# Side-chain edits in a minibinder against GroES

The target is the co-chaperonin GroES from Nitratidesulfovibrio vulgaris.

Target sequence: MNLKPLNDRVLVKRLESEEKTAGGLFIPDTAKEKPSRGEVVAAGPGKVAEDGKLIAMTVKKGDTVLFSKYAGTEIKLDGVEHLVMREDDILAIIE

Starting binder sequence: SPKLSKRELYRLAIKYVGPEYERSIRRMVDFFERNGIRPMRNPKKEAESIYLFYDYYLDEMRKAQ

Folding the sequences together gives this model.
């Protein structure tokens, strides 16, 4: 089954669970979210602006990305856990 | 640009994490550049993204020990 993300959505395959907790910085209630790593399996064509122009995606298939642990919606494809998220949910690209 | 520059990352980290952590923030910025980690601009979740970058950095430093 091939999922084709629409607009600015990205299909991400989770690479691993977090290994350790953050060190001693006191952070507000959001401190429980550790970033997760994933591989971009597919990316949508981009977001169409109000004037009809395509705002192109920054991420592409094959990129390793860092994202918020609670980002996106879980989906299983062929028994493998994936996430569907917007590009705005992606924190960084690891090059 | 969809990615944060070193200067922007530094400024935002000073703003949200605090100037008292300035040396640690400089090390975070250098760590990201050294390891090819390119933070993306996130105006809607600006503070949250900066906290997550800093938390990620601290976690990576703990692993390196």
């Amino acid at each position: 089954m091939n999922l084709k993300p629409l607009n600015d959505r990205v299909l991400v395959k989770r690479l691993e669970s977090e290994e350790k907790t953050a060190g001693g910085l006191f952070i507000p209630d959001t401190a429980k979210e550790k970033p997760s790593r994933g591989e971009v399996v597919a990316a949508g064509p981009g977001k169409v602006a109000e004037d009809g122009k395509l705002i192109a995606m920054t991420v592409k298939k094959g990129d390793t990305v860092l994202f918020s642990k609670y980002a996106g919606t879980e989906i299983k494809l062929d028994g493998v856990e994936h996430l569907v998220m917007r590009e705005d949910d992606i924190l960084a690209i690891i090059e | 640009s969809p990615k944060l520059s070193k200067r922007e990352l530094y400024r935002l980290a000073i703003k949200y994490v605090g100037p008292e952590y300035e040396r640690s923030i400089r090390r975070m910025v250098d760590f990201f550049e050294r390891n090819g980690i390119r933070p993306m601009r996130n105006p809607k979740k600006e503070a949250e993204s900066i906290y997550l970058f800093y938390d990620y950095y601290l976690d990576e430093m703990r692993k390196a020990q």

All structures and binding effects described here come from computation, not from measurement.

## The binder's first strand and the loop before it

Step 1 puts asparagine in place of the binder's Gly36. Should this edit be adopted, the target is predicted to be held about equally tightly. The loop glycine forms a backbone-to-backbone hydrogen bond with target Glu95. Asparagine keeps that bond and also rests against Glu95, but the added contact brings no evident benefit. The starting design remains the best design so far.

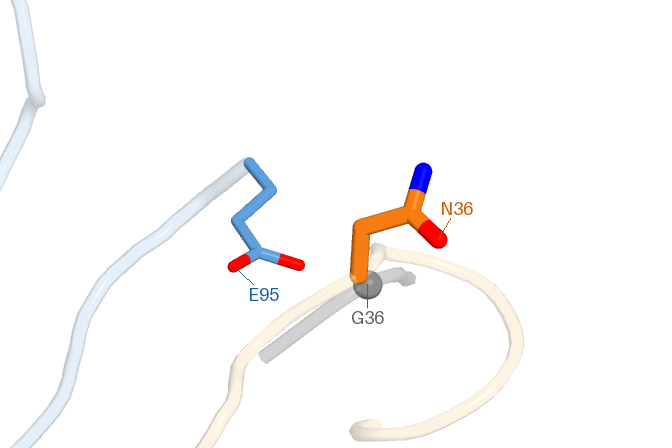
Asparagine (orange) in place of binder Gly36 (gray), with target Glu95 in blue. Here and below, any dashes link polar atoms that lie close in one sampled model; some don't hold up in repeat predictions, and the text doesn't count them.

Step 2 puts glycine in place of the binder's Arg38. If this edit is made, binding is predicted to be poorer. Arg38, in the first strand, pairs its backbone with target Ile93 and lies against target Glu95, forming a salt bridge. The variant cannot be placed reliably on the target, so its contacts are unknown. Glycine removes the side chain and may also loosen the strand. Arg38 is retained.

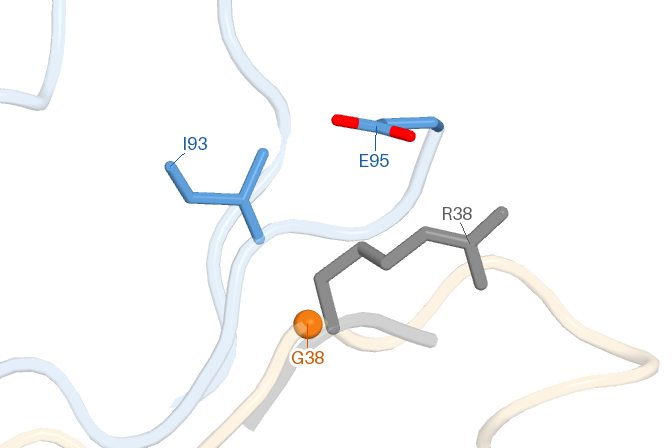
Glycine in place of binder Arg38, overlaid on the earlier design's pose, with target Ile93 and Glu95.

## The third helix and the loop at position 40

The mutant in step 3 has glycine in place of the binder's Asp59, and its predicted classification is affinity-neutral. Asp59, in the third helix, only grazes target Lys34, and glycine makes no lasting contact with the target. In this design there seems to be little at the position to lose. The edit is not carried forward.

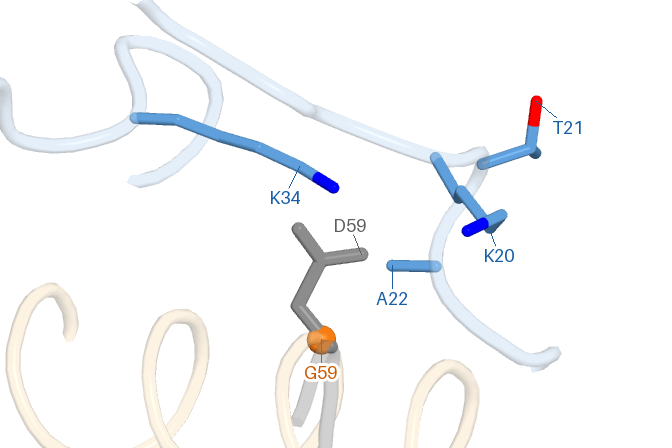
Glycine in place of binder Asp59, with target Lys20, Thr21, Ala22 and Lys34.

Step 4 combines phenylalanine in place of the binder's Met40 with serine in place of its Gln65. After these edits, the binder is predicted to bind more loosely. Met40 reaches from a loop to sit among target Thr58, Glu87, Ile90, Leu91 and Ile93, and its backbone bonds to that of Leu91. The binder's terminal Gln65 has no persistent target contact. The variant yields no trustworthy pose. A rigid ring may fit poorly where flexible methionine lies, although the two edits are not tested separately. Both are dropped.

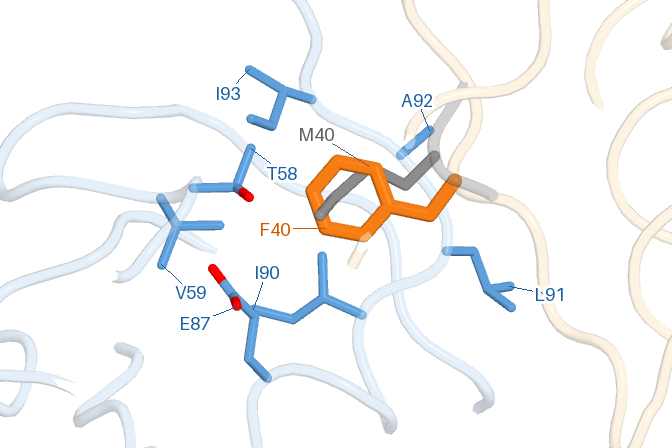
Phenylalanine in place of binder Met40, with target residues including Thr58, Glu87, Ile90, Leu91 and Ile93.

Step 5 introduces tyrosine in place of the binder's Leu52. In that event, predicted affinity for the target stays about the same. Leu52, in the third helix, makes a nonpolar contact with target Leu91. The tyrosine variant's placement is uncertain, so contacts cannot explain the result or show whether the ring fills the same role. Leu52 stays.

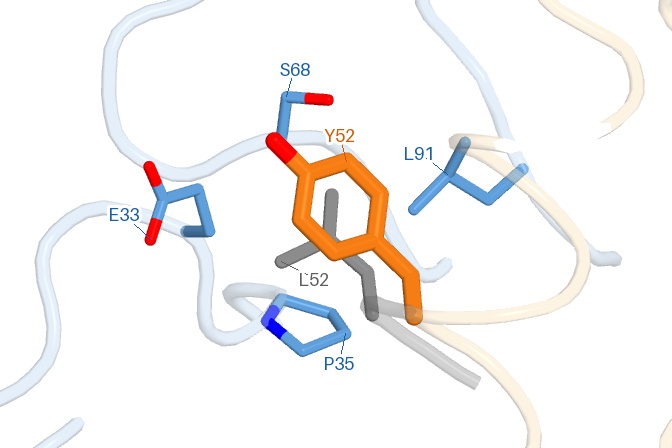
Tyrosine in place of binder Leu52, with target Glu33, Pro35, Ser68 and Leu91.

Step 6 puts isoleucine in place of the binder's Asp55. Judged against the best design so far, the edit confers improved predicted binding. The aspartate, in the third helix, only brushes target Lys34, and isoleucine brushes both Lys34 and target Thr30. Such light contacts do not explain the gain alone. It may help to remove a negative charge near target Glu33, or to offer a nonpolar surface to the hydrocarbon part of Lys34. The edit is carried forward.

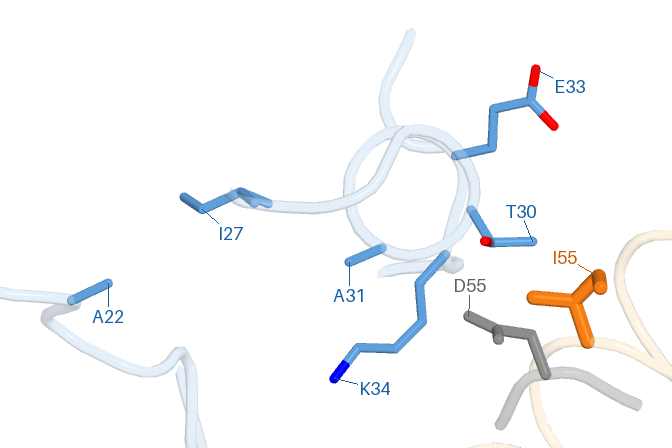
Isoleucine in place of binder Asp55, with target residues including Thr30, Glu33 and Lys34.

Step 7 puts valine in place of the binder's Leu52. Should it be adopted, the target is expected to be held more weakly than by the Ile55 design. Valine, one carbon shorter, meets target Pro35 instead of target Leu91, while binder Tyr51 picks up a contact with target Pro28. These contacts apparently do not make up for leaving Leu91, and valine's lower helix propensity may add to the cost. The edit is set aside.

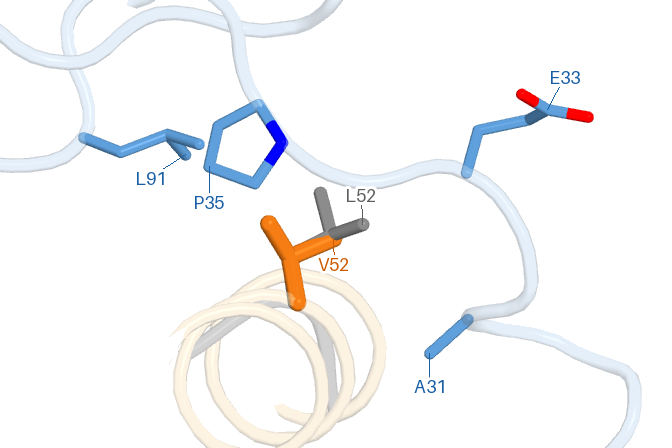
Valine in place of binder Leu52, with the old binder overlaid on the new pose beside target Ala31, Glu33, Pro35 and Leu91.

Step 8 puts arginine in place of the binder's Met40. If this edit is made, poorer binding is expected. Arginine keeps the backbone bond to target Leu91, forms a salt bridge with target Glu87, and hydrogen-bonds to the backbones of Glu87 and target Ile90. Binder Ile55 also settles against target Lys34. However, methionine's packing with target Thr58 and Ile93 disappears. The new polar bonds probably cannot repay both that loss and the cost of drawing a charge out of water. Met40 is kept.

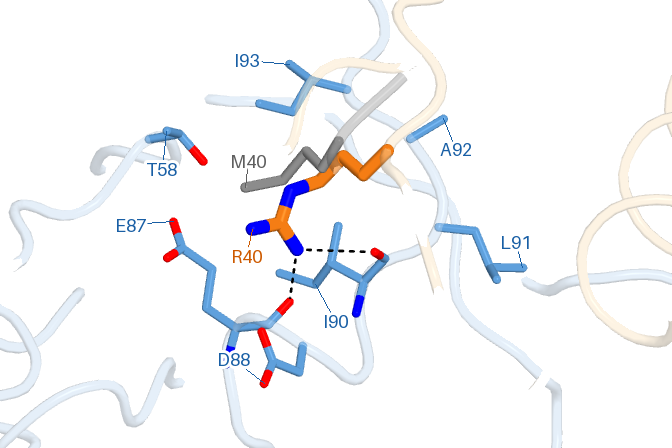
Arginine in place of binder Met40, with target residues including Thr58, Glu87, Ile90 and Ile93.

The mutant in step 9, with valine in place of the binder's Tyr56, is classified by prediction as affinity-reducing. From the third helix, tyrosine spans target Pro35 and Leu66, whereas valine reaches only Pro35. A new contact between binder Lys3 and target Thr58 does not compensate. The broad aromatic ring seems to cover this nonpolar patch better than a small branched side chain, and Tyr56 is retained.

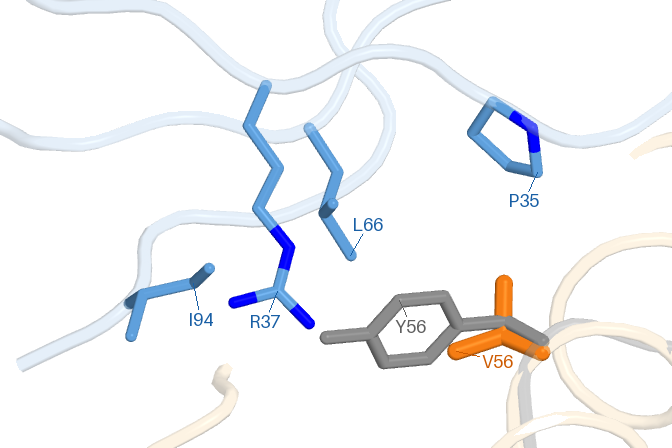
Valine in place of binder Tyr56, with target Pro35, Arg37, Leu66 and Ile94.

## Around target Leu91

Step 10 puts leucine in place of the binder's Phe53. After this edit, the binder is predicted to bind more tightly. Both side chains lie against target Leu91 from the third helix, so the contact differences arise elsewhere: binder Lys45 gains a salt bridge with target Asp89, and binder Ile55 closes onto target Lys34. The smaller leucine may let the helix seat more comfortably while preserving its nonpolar contact. Leu53 joins Ile55 in the best design so far.

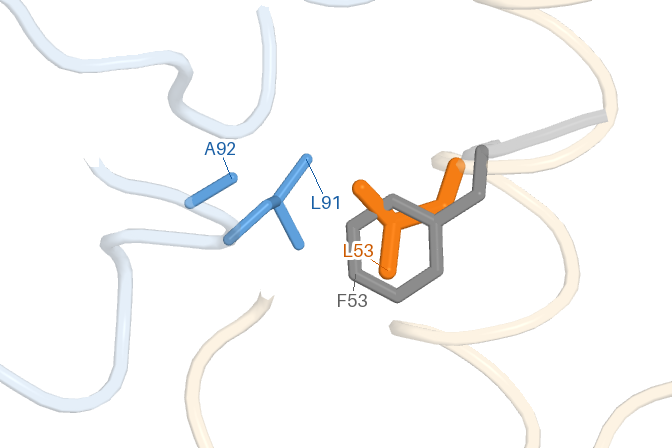
Leucine in place of binder Phe53, with target Leu91 and Ala92.

Step 11 introduces methionine in place of the binder's Ser49. In that event, affinity is expected to stay roughly level. Serine, in the third helix, scarcely reaches target Leu91, while methionine presses against it. Binder Tyr51 gains packing and a hydrogen bond with target Glu33, and binder Arg62 forms a salt bridge with target Glu19. Yet binder Leu53 loses its contact with Leu91, suggesting that methionine largely takes over a surface already covered. The edit is not kept.

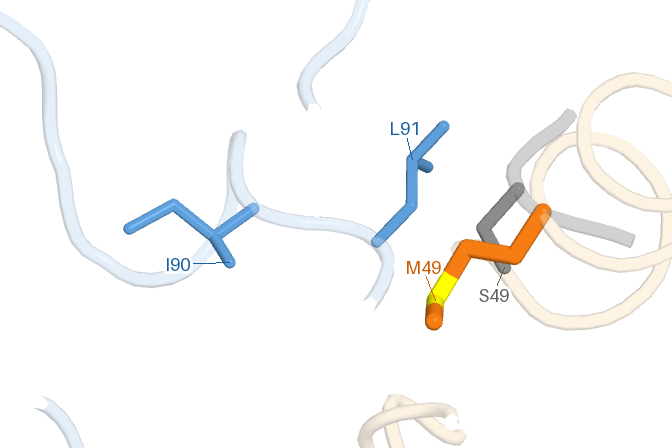
Methionine in place of binder Ser49, with target Ile90 and Leu91.

Step 12 puts arginine in place of the binder's Met40, now with Leu53 present. Judged against the best design so far, it confers diminished predicted binding. Arginine hydrogen-bonds to target Thr58 and to the backbone of target Glu87, with which it also forms a salt bridge. The backbone bond to target Leu91 survives, but packing with target Thr58, Leu91, Ala92 and Ile93 is lost. Elsewhere, binder Tyr51 engages target Glu33, and binder Lys44 nears the similarly charged target Lys47. As in step 8, polar bonds appear to be a poor exchange for nonpolar packing, and the edit is dropped.

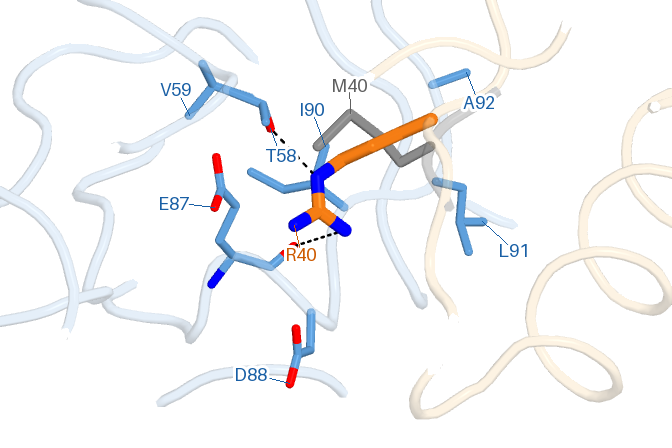
Arginine in place of binder Met40, with target residues including Thr58, Glu87, Leu91 and Ala92.

## The paired strands and their flanking contacts

Step 13 combines alanine in place of the binder's Arg38 with arginine in place of its Asp59. Should both be adopted, the target is predicted to be held more weakly. Alanine preserves the backbone bond to target Ile93 but gives up the packing and salt bridge with target Glu95. In the best design so far, Asp59 forms a salt bridge with target Lys34. Arginine still touches that lysine but sets two positive charges together, and binder Ile55 loses its contact with it. Either edit could account for the decline, and neither is kept.

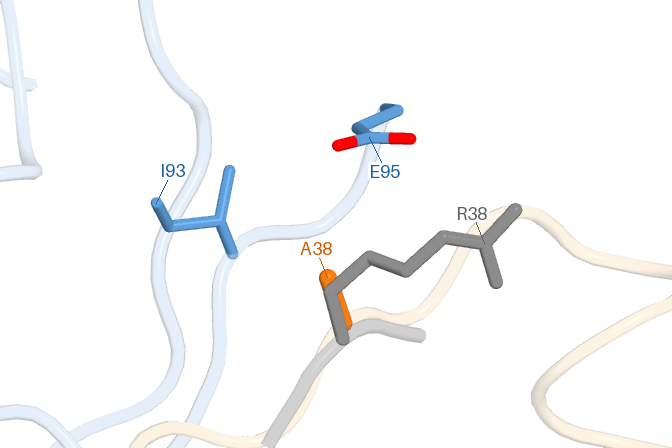
Alanine in place of binder Arg38, with target Ile93 and Glu95.

Step 14 combines valine in place of the binder's Ile37 with leucine in place of its Tyr56. If both edits are made, binding is predicted to be poorer. Ile37, in the first strand, rests on target Ile94, whereas valine only skims target Leu66, Ala92, Ile93 and Ile94. Leucine retains tyrosine's contacts with target Pro35 and Leu66. Binder Leu53 and Ile55 lose their packing with target Leu91 and Lys34, respectively, and binder Lys44 approaches target Lys47, although binder Tyr51 gains a hydrogen bond to target Glu33. Two smaller side chains may slacken the fit, but their effects cannot be separated. Both edits are discarded.

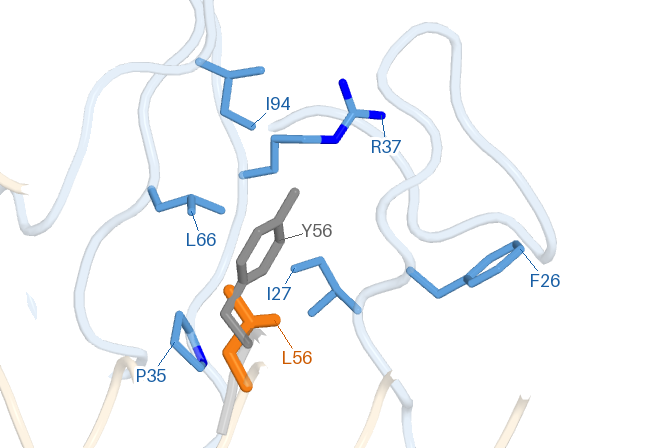
Leucine in place of binder Tyr56, with target residues including Pro35, Leu66 and Ile94.

The mutant in step 15 carries isoleucine in place of the binder's Met40, and its computed classification is affinity-neutral. Isoleucine keeps the backbone bond to target Leu91 and the packing with target Thr58, Leu91, Ala92 and Ile93, though not with Glu87 or Ile90. Binder Lys45 gains a salt bridge with target Asp88, while binder Ile37 loses its packing with target Ile94 and binder Lys44 nears target Lys47. An aliphatic side chain of similar size seems to suffice here. With no gain, Met40 stays.

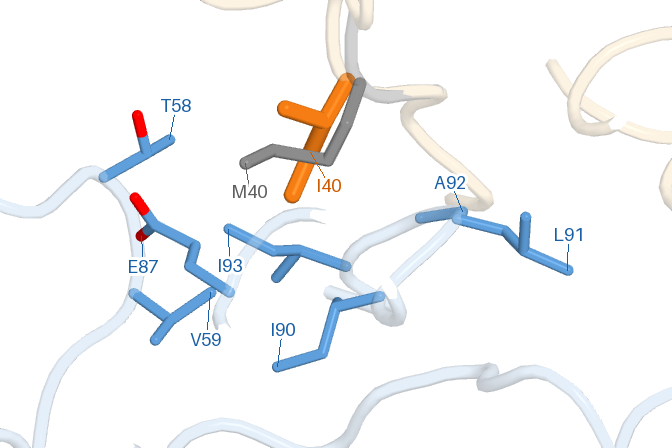
Isoleucine in place of binder Met40, with target residues including Thr58, Leu91, Ala92 and Ile93.

Step 16 puts tyrosine in place of the binder's Met40. After this edit, the binder is predicted to bind far more loosely. Tyrosine contacts target Thr58, Val59, Glu87, Ile90 and Ile93 and hydrogen-bonds to the Val59 backbone. It keeps the backbone bond to target Leu91 but no longer packs against that residue or target Ala92. Binder Ile55 meets target Thr30, and binder Lys44 again nears target Lys47. The contacts alone do not explain so large a loss, but the site may accommodate a bulky, rigid ring only with strain. The edit is not adopted.

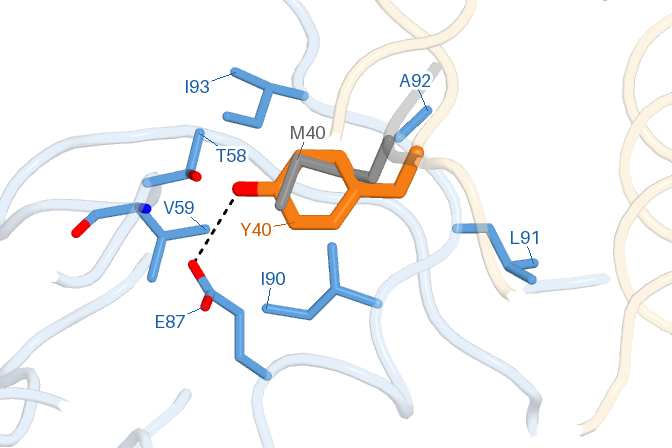
Tyrosine in place of binder Met40, with target residues including Thr58, Val59, Leu91 and Ala92.

Step 17 combines isoleucine in place of the binder's Arg38 with methionine in place of its Pro39. In that event, affinity for the target is expected to increase. Isoleucine keeps the backbone bond to target Ile93 and the packing with target Glu95, without the salt bridge. Methionine, like proline, makes only glancing contact with target Leu91 and Ala92. New contacts join binder Lys3, Leu53 and Ile55 to target Thr58, Ala92 and Glu33, respectively. Isoleucine favors strands and proline often distorts them, so a more regular first strand is a plausible cause, though neither edit can be credited alone. Both are carried forward.

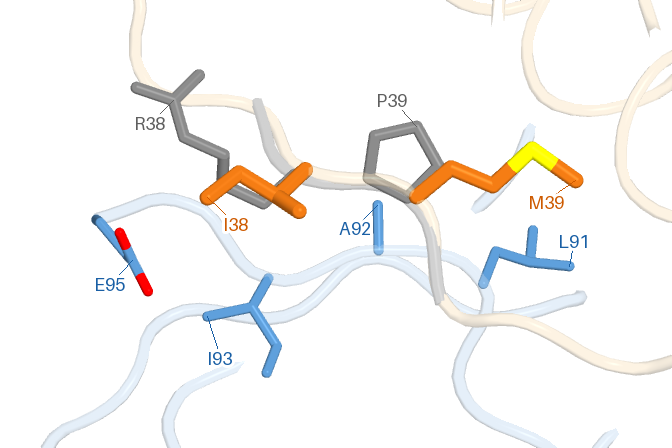
Isoleucine in place of binder Arg38 and methionine in place of binder Pro39, with target Leu91, Ala92, Ile93 and Glu95.

## The interface as a whole

The best design overall carries Ile38, Met39, Leu53 and Ile55, and its predicted binding is far better than that of the starting design.

Final binder sequence: SPKLSKRELYRLAIKYVGPEYERSIRRMVDFFERNGIIMMRNPKKEAESIYLLYIYYLDEMRKAQ

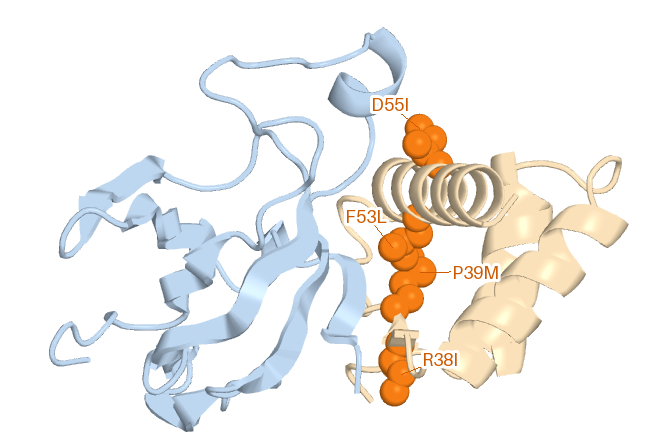
The final complex, with the target in pale blue, the binder in pale orange and the side chains that differ from the start as orange spheres.

The predictions favor a binder that runs alongside the target's C-terminal segment, with binder positions 36, 38 and 40 making backbone bonds to target Glu95, Ile93 and Leu91. Binder Ile37 covers target Ile94. Position 38 appears to need enough side chain to lie against target Glu95, but its charge is dispensable, at least when isoleucine is paired with methionine at 39. Position 40 suits a medium-sized aliphatic residue, methionine or isoleucine.

On the binder's third helix, the predictions favor leucines at 52 and 53 against target Leu91, isoleucine at 55 beside target Glu33 and Lys34, and tyrosine at 56 across target Pro35 and Leu66. Salt bridges from binder Lys3, Lys45 and Asp59 to target Glu95, Asp89 and Lys34 border these contacts, though their individual value is not established.

In the binder, the predictions argue against arginine or an aromatic ring at 40, glycine at 38 and valine at 52 or 56. Less certainly, they argue against a positive charge at 59, facing target Lys34. Overall, they favor well-fitted nonpolar side chains around an intact backbone pairing over polar bonds gained at the expense of packing.